Client: The target is a DUF3842 family protein from Bacillota: MKIAVVDGLGGGLGSQIVEGLKQLLVDSVEIIALGTNSQATSNMLERGASRGATGENAICYTVRGVDIIIGPIGIIIPNSMSGEITTTMAEAIVNSPAERILLGIKQSHVRIVGMKDISLNQLFKELKEELKDLLDACYIKQ

The starting nanobody, numbered sequentially along its chain, is: DVQLVESGGGLVQPGGSLRLSCAASESIVSRYAMAWYRQGPGEQRELVAVIDVFGRTEYADSVKGRFTISRDNAKNMVYLLMSNLRPEDTAVYYCNRKNGGPWGQGTQVTVSS

A model of the two together, with the target as the first chain:
Amino acid sequence: MKIAVVDGLGGGLGSQIVEGLKQLLVDSVEIIALGTNSQATSNMLERGASRGATGENAICYTVRGVDIIIGPIGIIIPNSMSGEITTTMAEAIVNSPAERILLGIKQSHVRIVGMKDISLNQLFKELKEELKDLLDACYIKQ
Amino acid sequence: DVQLVESGGGLVQPGGSLRLSCAASESIVSRYAMAWYRQGPGEQRELVAVIDVFGRTEYADSVKGRFTISRDNAKNMVYLLMSNLRPEDTAVYYCNRKNGGPWGQGTQVTVSS
Repeated sequence: MKIAVVDGLGGGLGSQIVEGLKQLLVDSVEIIALGTNSQATSNMLERGASRGATGENAICYTVRGVDIIIGPIGIIIPNSMSGEITTTMAEAIVNSPAERILLGIKQSHVRIVGMKDISLNQLFKELKEELKDLLDACYIKQ
Repeated sequence: DVQLVESGGGLVQPGGSLRLSCAASESIVSRYAMAWYRQGPGEQRELVAVIDVFGRTEYADSVKGRFTISRDNAKNMVYLLMSNLRPEDTAVYYCNRKNGGPWGQGTQVTVSS
């Protein structure tokens, strides 16, 4: 099973996602760090990702071959993360056959009706429940 | 405060079997990868078996084919079925989250003829 974690900027959120996944999963589950820049990739690797790759082409290529994509909702919004998310990246992520688990991080000038205003810790608790529910439904045939 | 209580250890002859149990005080068994560790005399604590939140299992090479980890999420329990026991399996056995702490008291397993 392969999980891609996509992040940009400093990789702070992505690094926390990787750390949380390491607490949930056996070591044979491959966690692939996909950074829009090298700092984001490096920080996720430091938190225990199995391998990493940086940049538009690497992200677009890699997301086609994973089972699950995890990241902030900005990874599907072109020009998010100070312009680090390109239209091509967002399109590739949305068009991937993988399941996408997106963290509802507040976006500048975007209001999402129904989205809860919760702490980052609570957001990670909900991420863990989503991941468990996904696999309990036997979606990935595990 | 999560409390972990290991039980089921004892003295057993080589080739024998034991079933270890771990009771958790909170609903952590379904939310985290759970593991069994062991610590022999004068040794460091080592990872023996893991079960993740998706039911996948992994084992140390020294116990593959002889030990089976399982869990019961509704009862908040983790188990280790040990079969074909060897003297080198003698240790205090602990359960926890993978890479977690604090540790319980453990349960002593002694394999001796």

Consultant: Every structure and binding effect here, however plausible, is computed rather than measured.

Client: The first step swaps R to M at position 31, in CDR1, and F to G at position 54, in CDR2. What happens?

Consultant: R31 only grazes the target's L24, while F54 rests against the target's L25, L131, K132 and L135. The result is a better predicted binder and becomes the baseline. M31 lightly touches the target's L24, K128, E129 and K132, and G54 skims its L135 and Y139. Removing a positive charge near two lysines may help, as may freeing the loop of a bulky ring, but neither swap is tested alone.

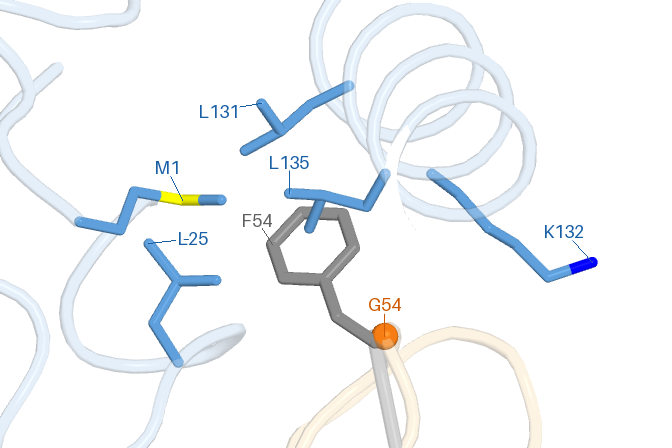
F to G at position 54, with the old side chain gray, the new residue orange and the target's M1, L25, L131, K132 and L135 blue. Dashes in these pictures mark polar contacts in a single prediction; some don't hold up in repeat predictions, and the text doesn't count them.

Client: What about E to N at position 58?

Consultant: In CDR2, E58 lies against the target's V26 and S28, hydrogen bonding to the backbone of D27 and S28 and to the S28 side chain. This swap gives a far poorer predicted binder, with no reliable placement on the target. Asparagine is shorter and neutral, so it probably cannot reproduce those bonds.

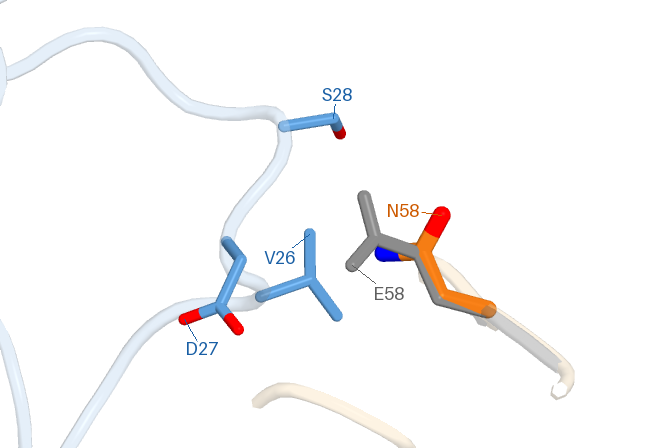
E to N at position 58, overlaid on the earlier pose, with the target's V26, D27 and S28.

Client: And S to N at position 30?

Consultant: S30, in CDR1, just brushes the target's K132. The variant is neither a better nor a poorer predicted binder, so the baseline keeps serine. N30 makes the same faint contact, suggesting that either small polar residue suits this edge of the interface.

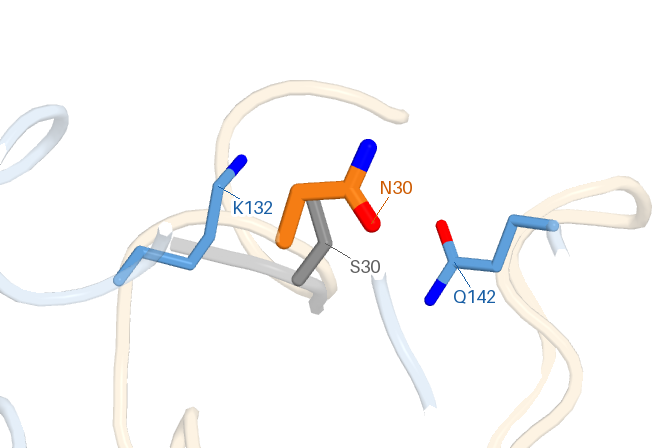
S to N at position 30, near the target's K132 and Q142.

Client: How does A to P at position 33 fare, together with G to A at position 54?

Consultant: A33, in CDR1, forms a backbone-to-backbone hydrogen bond with the target's Q23 and nestles against its L24. G54 skims the target's L135 and Y139. The pair makes a much poorer predicted binder, and no dependable pose emerges. Proline lacks a backbone NH and constrains the chain, which could disrupt the Q23 bond, though the added methyl at 54 may also matter.

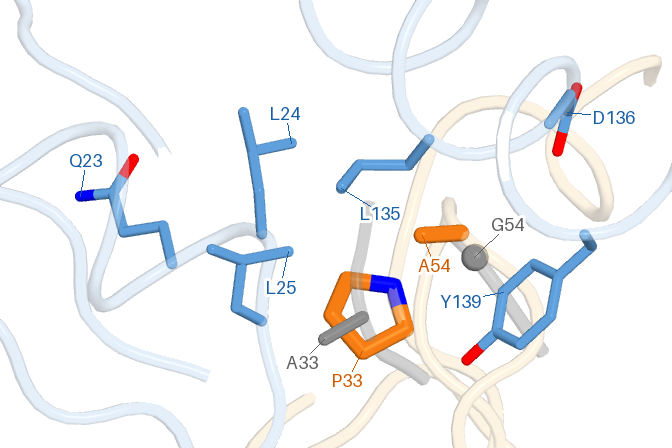
A to P at position 33 and G to A at position 54, with the target's Q23, L24, L25, L135, D136 and Y139.

Client: Suppose we swap A to L at position 33 and D to K at position 52.

Consultant: A33 has those contacts with the target's Q23 and L24. D52, in CDR2, sits against the target's L25 and V26 and hydrogen bonds to the V26 backbone. We get a far poorer predicted binder whose position is uncertain. Leucine may crowd a tight spot, and lysine cannot accept a hydrogen bond as aspartate does. Either could be responsible.

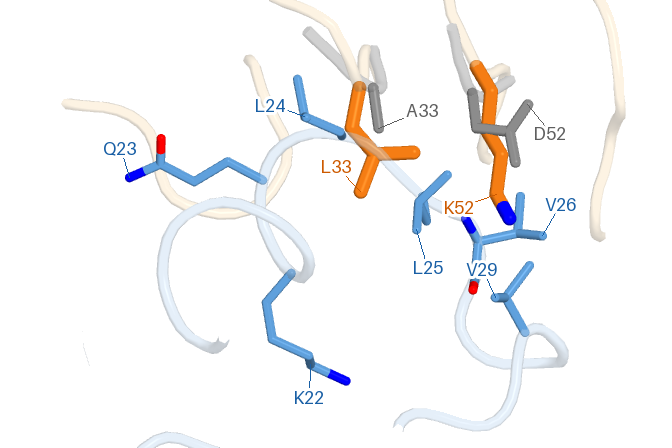
A to L at position 33 and D to K at position 52, overlaid on the earlier pose, with the target's K22 through V26 and V29.

Client: What of A to G at position 33 with G to S at position 54?

Consultant: A33's methyl meets the target's L24 beside the backbone bond to Q23, and G54 is at the fringe of the target's L135 and Y139. This is a much poorer predicted binder, without a trustworthy pose. Glycine removes that methyl and loosens the backbone, while serine may hinder a turn that glycine allows. The two effects cannot be separated.

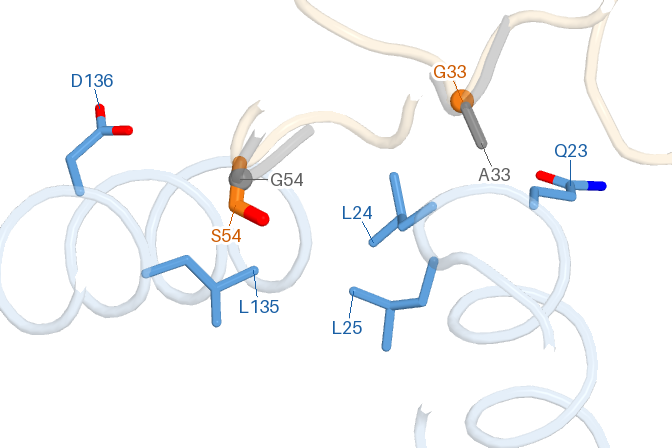
A to G at position 33 and G to S at position 54, overlaid on the earlier pose, with the target's Q23, L24, L25, L135 and D136.

Client: How about V to M at position 50?

Consultant: V50, in CDR2, makes a hydrophobic contact with the target's V26. Methionine yields a poorer predicted binder, so valine stays. M50 still touches V26, and the contacts alone do not explain the drop. A longer, more flexible chain may simply fit less neatly.

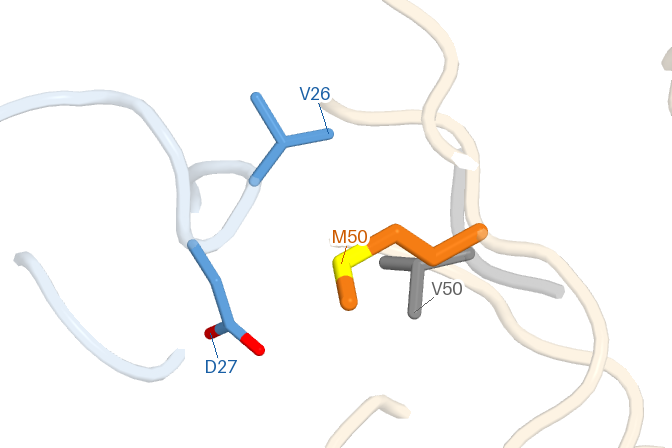
V to M at position 50, beside the target's V26 and D27.

Client: And E to R at position 58?

Consultant: E58 hydrogen bonds to the target's loop at D27 and S28, despite sharing D27's negative charge. With arginine, the design is a far poorer predicted binder and finds no convincing pose. An opposite charge might seem attractive, but arginine cannot accept hydrogen bonds from backbone NH groups. Along with the asparagine result, this suggests that glutamate's reach and accepting oxygens outweigh the repulsion.

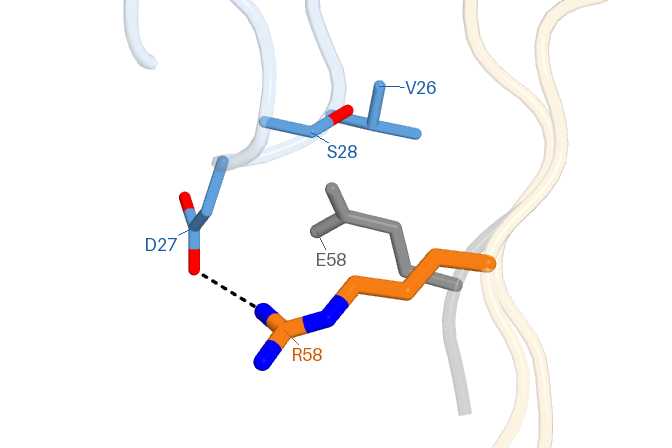
E to R at position 58, with the target's V26, D27 and S28.

Client: What does M to D at position 31 do?

Consultant: M31 has only glancing contact with the target's L24, K128, E129 and K132. The swap produces a better predicted binder, which is the new baseline. D31 settles against the target's K128 and forms a salt bridge with K132, while the binder's S30 gains a backbone hydrogen bond to K132. Firmer engagement of this helix probably outweighs the like charge of the target's nearby E129.

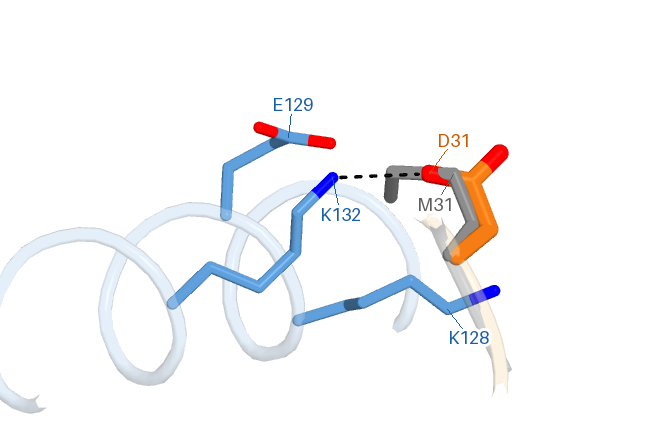
M to D at position 31, facing the target's K128, E129 and K132.

Client: Take D to F at position 31 and D to L at position 52.

Consultant: D31 contacts the target's K128 and pairs with its K132, while D52 bonds to the target's V26 backbone. Together the swaps make a much poorer predicted binder that cannot be placed reliably. Neither new side chain can form those polar interactions, but this step cannot tell which loss matters.

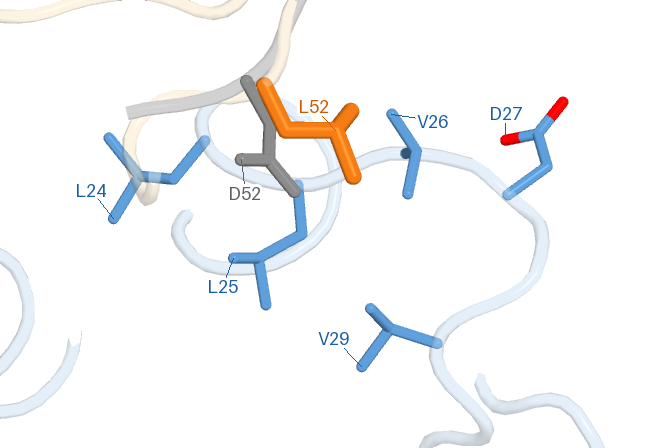
D to L at position 52, overlaid on the earlier pose, with the target's L24 through D27 and V29.

Client: What about D to M at position 31 with V to M at position 53?

Consultant: D31 holds the salt bridge to the target's K132. V53, in CDR2, touches the target's L24 and K132 and shares a backbone-to-backbone hydrogen bond with L24. This combination is a better predicted binder and takes over as the baseline.

M53 keeps those contacts, reaches the target's L131 and L135, and adds a backbone hydrogen bond to K132. M31 now lies along the target's K128, E129 and K132. The binder's Y32 gains contact with the target's L24 and K128, including a hydrogen bond to K128, although the salt bridge and S30's bond are lost. Since methionine at 31 previously trailed aspartate, M53 filling the hydrophobic patch is the likelier cause, though the swaps may cooperate.

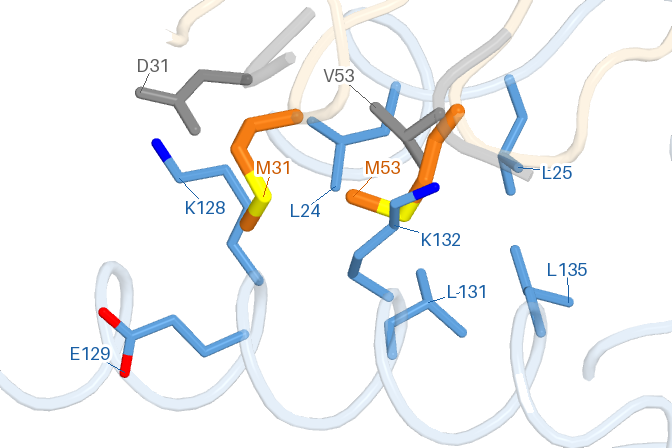
V to M at position 53 and D to M at position 31, with the target's L24, L25, K128, E129, L131, K132 and L135.

Client: How do R to F at position 56 and K to T at position 98 fare?

Consultant: R56, in CDR2, leans on the target's M1 and V26. K98, in CDR3, hydrogen bonds to the backbone of the target's K22 and L25 and forms a salt bridge with its D27. A far poorer predicted binder results, with no settled pose. Threonine is probably too short for that network and has no charge to offer, but F56 may share the blame.

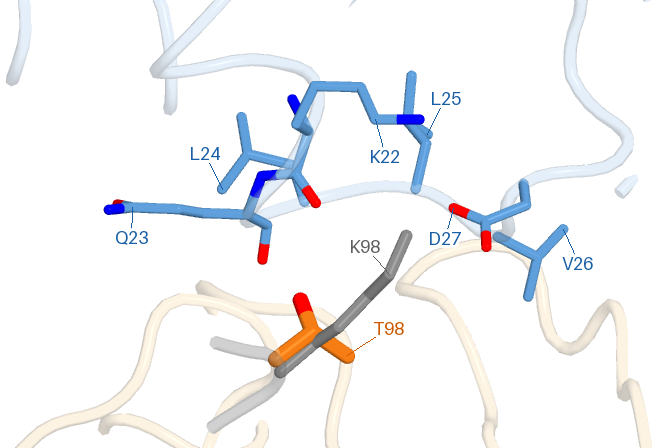
K to T at position 98, overlaid on the earlier pose, with the target's K22 through D27.

Client: And A to G at position 33 with E to R at position 58?

Consultant: A33 now touches the target's L24 and L25 and bonds to Q23, while E58 grips the target's loop at D27 and S28. The variant is a much poorer predicted binder, and its placement is unreliable. Arginine at 58 did similar damage alone, so we learn little about glycine at 33.

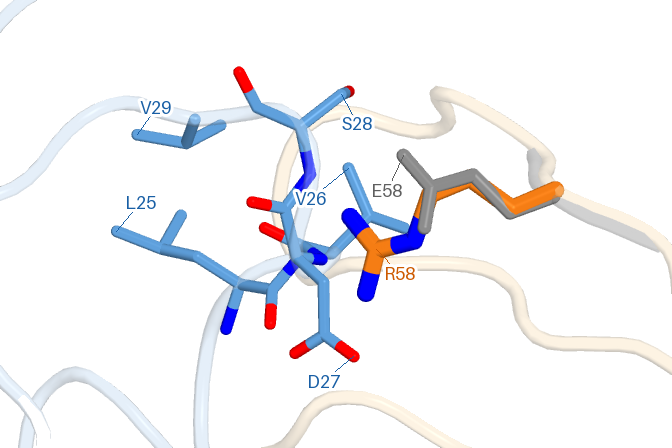
E to R at position 58, overlaid on the earlier pose, with the target's L25 through V29.

Client: What happens with D to G at position 52 and G to S at position 55?

Consultant: D52 rests on the target's L25 and V26 and bonds to the V26 backbone. G55, also in CDR2, has no consistent target contact. The outcome is a far poorer predicted binder. G52 only brushes the target's L24 and V26, and S55 its Y139. In CDR1, M31 loses the target's K132, and Y32 loses its L24 contact and K128 hydrogen bond. Removing aspartate may let the whole nanobody shift, though serine could also distort CDR2.

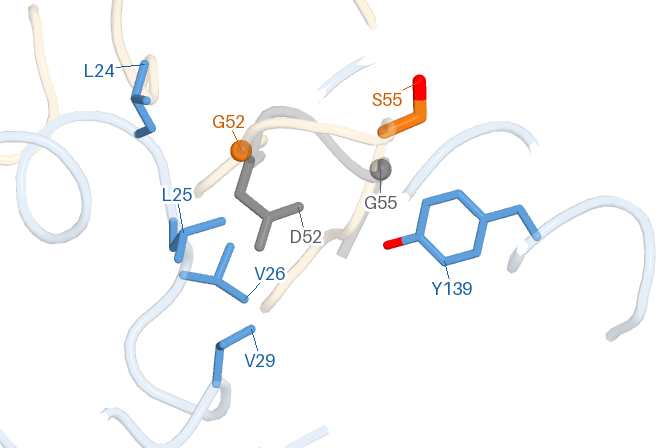
D to G at position 52 and G to S at position 55, with the target's L24, L25, V26, V29 and Y139.

Client: And D to L at position 52 by itself?

Consultant: D52 again starts against the target's L25 and V26, with its bond to the V26 backbone. Leucine makes this a much poorer predicted binder, lacking a credible pose. Despite the hydrophobic neighbors, the site apparently needs a hydrogen bond acceptor, which lysine, glycine and leucine all lack in their side chains. This swap could also explain the earlier result with F31, leaving that residue unjudged.

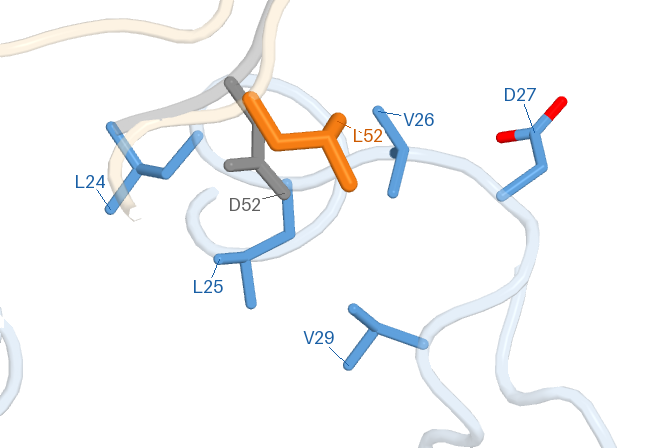
D to L at position 52, overlaid on the earlier pose, with the target's L24 through D27 and V29.

Client: Which design comes out best overall?

Consultant: The one carrying R to M at position 31, V to M at position 53 and F to G at position 54. It is a far better predicted binder than the start, with a confidently modelled interface: DVQLVESGGGLVQPGGSLRLSCAASESIVSMYAMAWYRQGPGEQRELVAVIDMGGRTEYADSVKGRFTISRDNAKNMVYLLMSNLRPEDTAVYYCNRKNGGPWGQGTQVTVSS

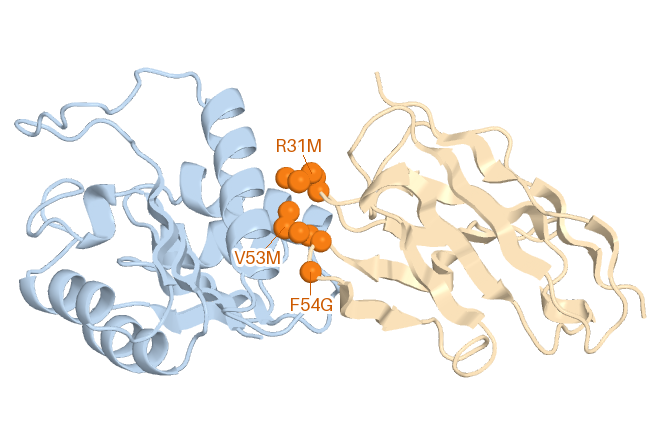
The final complex, with the target pale blue, the binder pale orange and side chains that differ from the start as orange spheres.

Client: So what does this target want from a binder?

Consultant: The predictions favor polar anchors along the target's K22 to S28, where a helix runs into a loop with accessible backbone. The clearest are the binder's D52 and E58, both hydrogen bond acceptors. A long, positive K98 and a small A33 also look worth keeping, although they change only in paired swaps. Compact V50 suits the target's V26.

The gains appear around the target's K128 to L135 helix. There the predictions favor a long hydrophobic residue at binder position 53, glycine beside it at 54, and Y32 against the target's K128. Position 31 accommodates aspartate alongside V53 or methionine alongside M53, and position 30 tolerates serine or asparagine. They disfavor lengthening V50, shortening or reversing the charge of E58, and trading D52 for a hydrophobic side chain just because its neighbors are hydrophobic.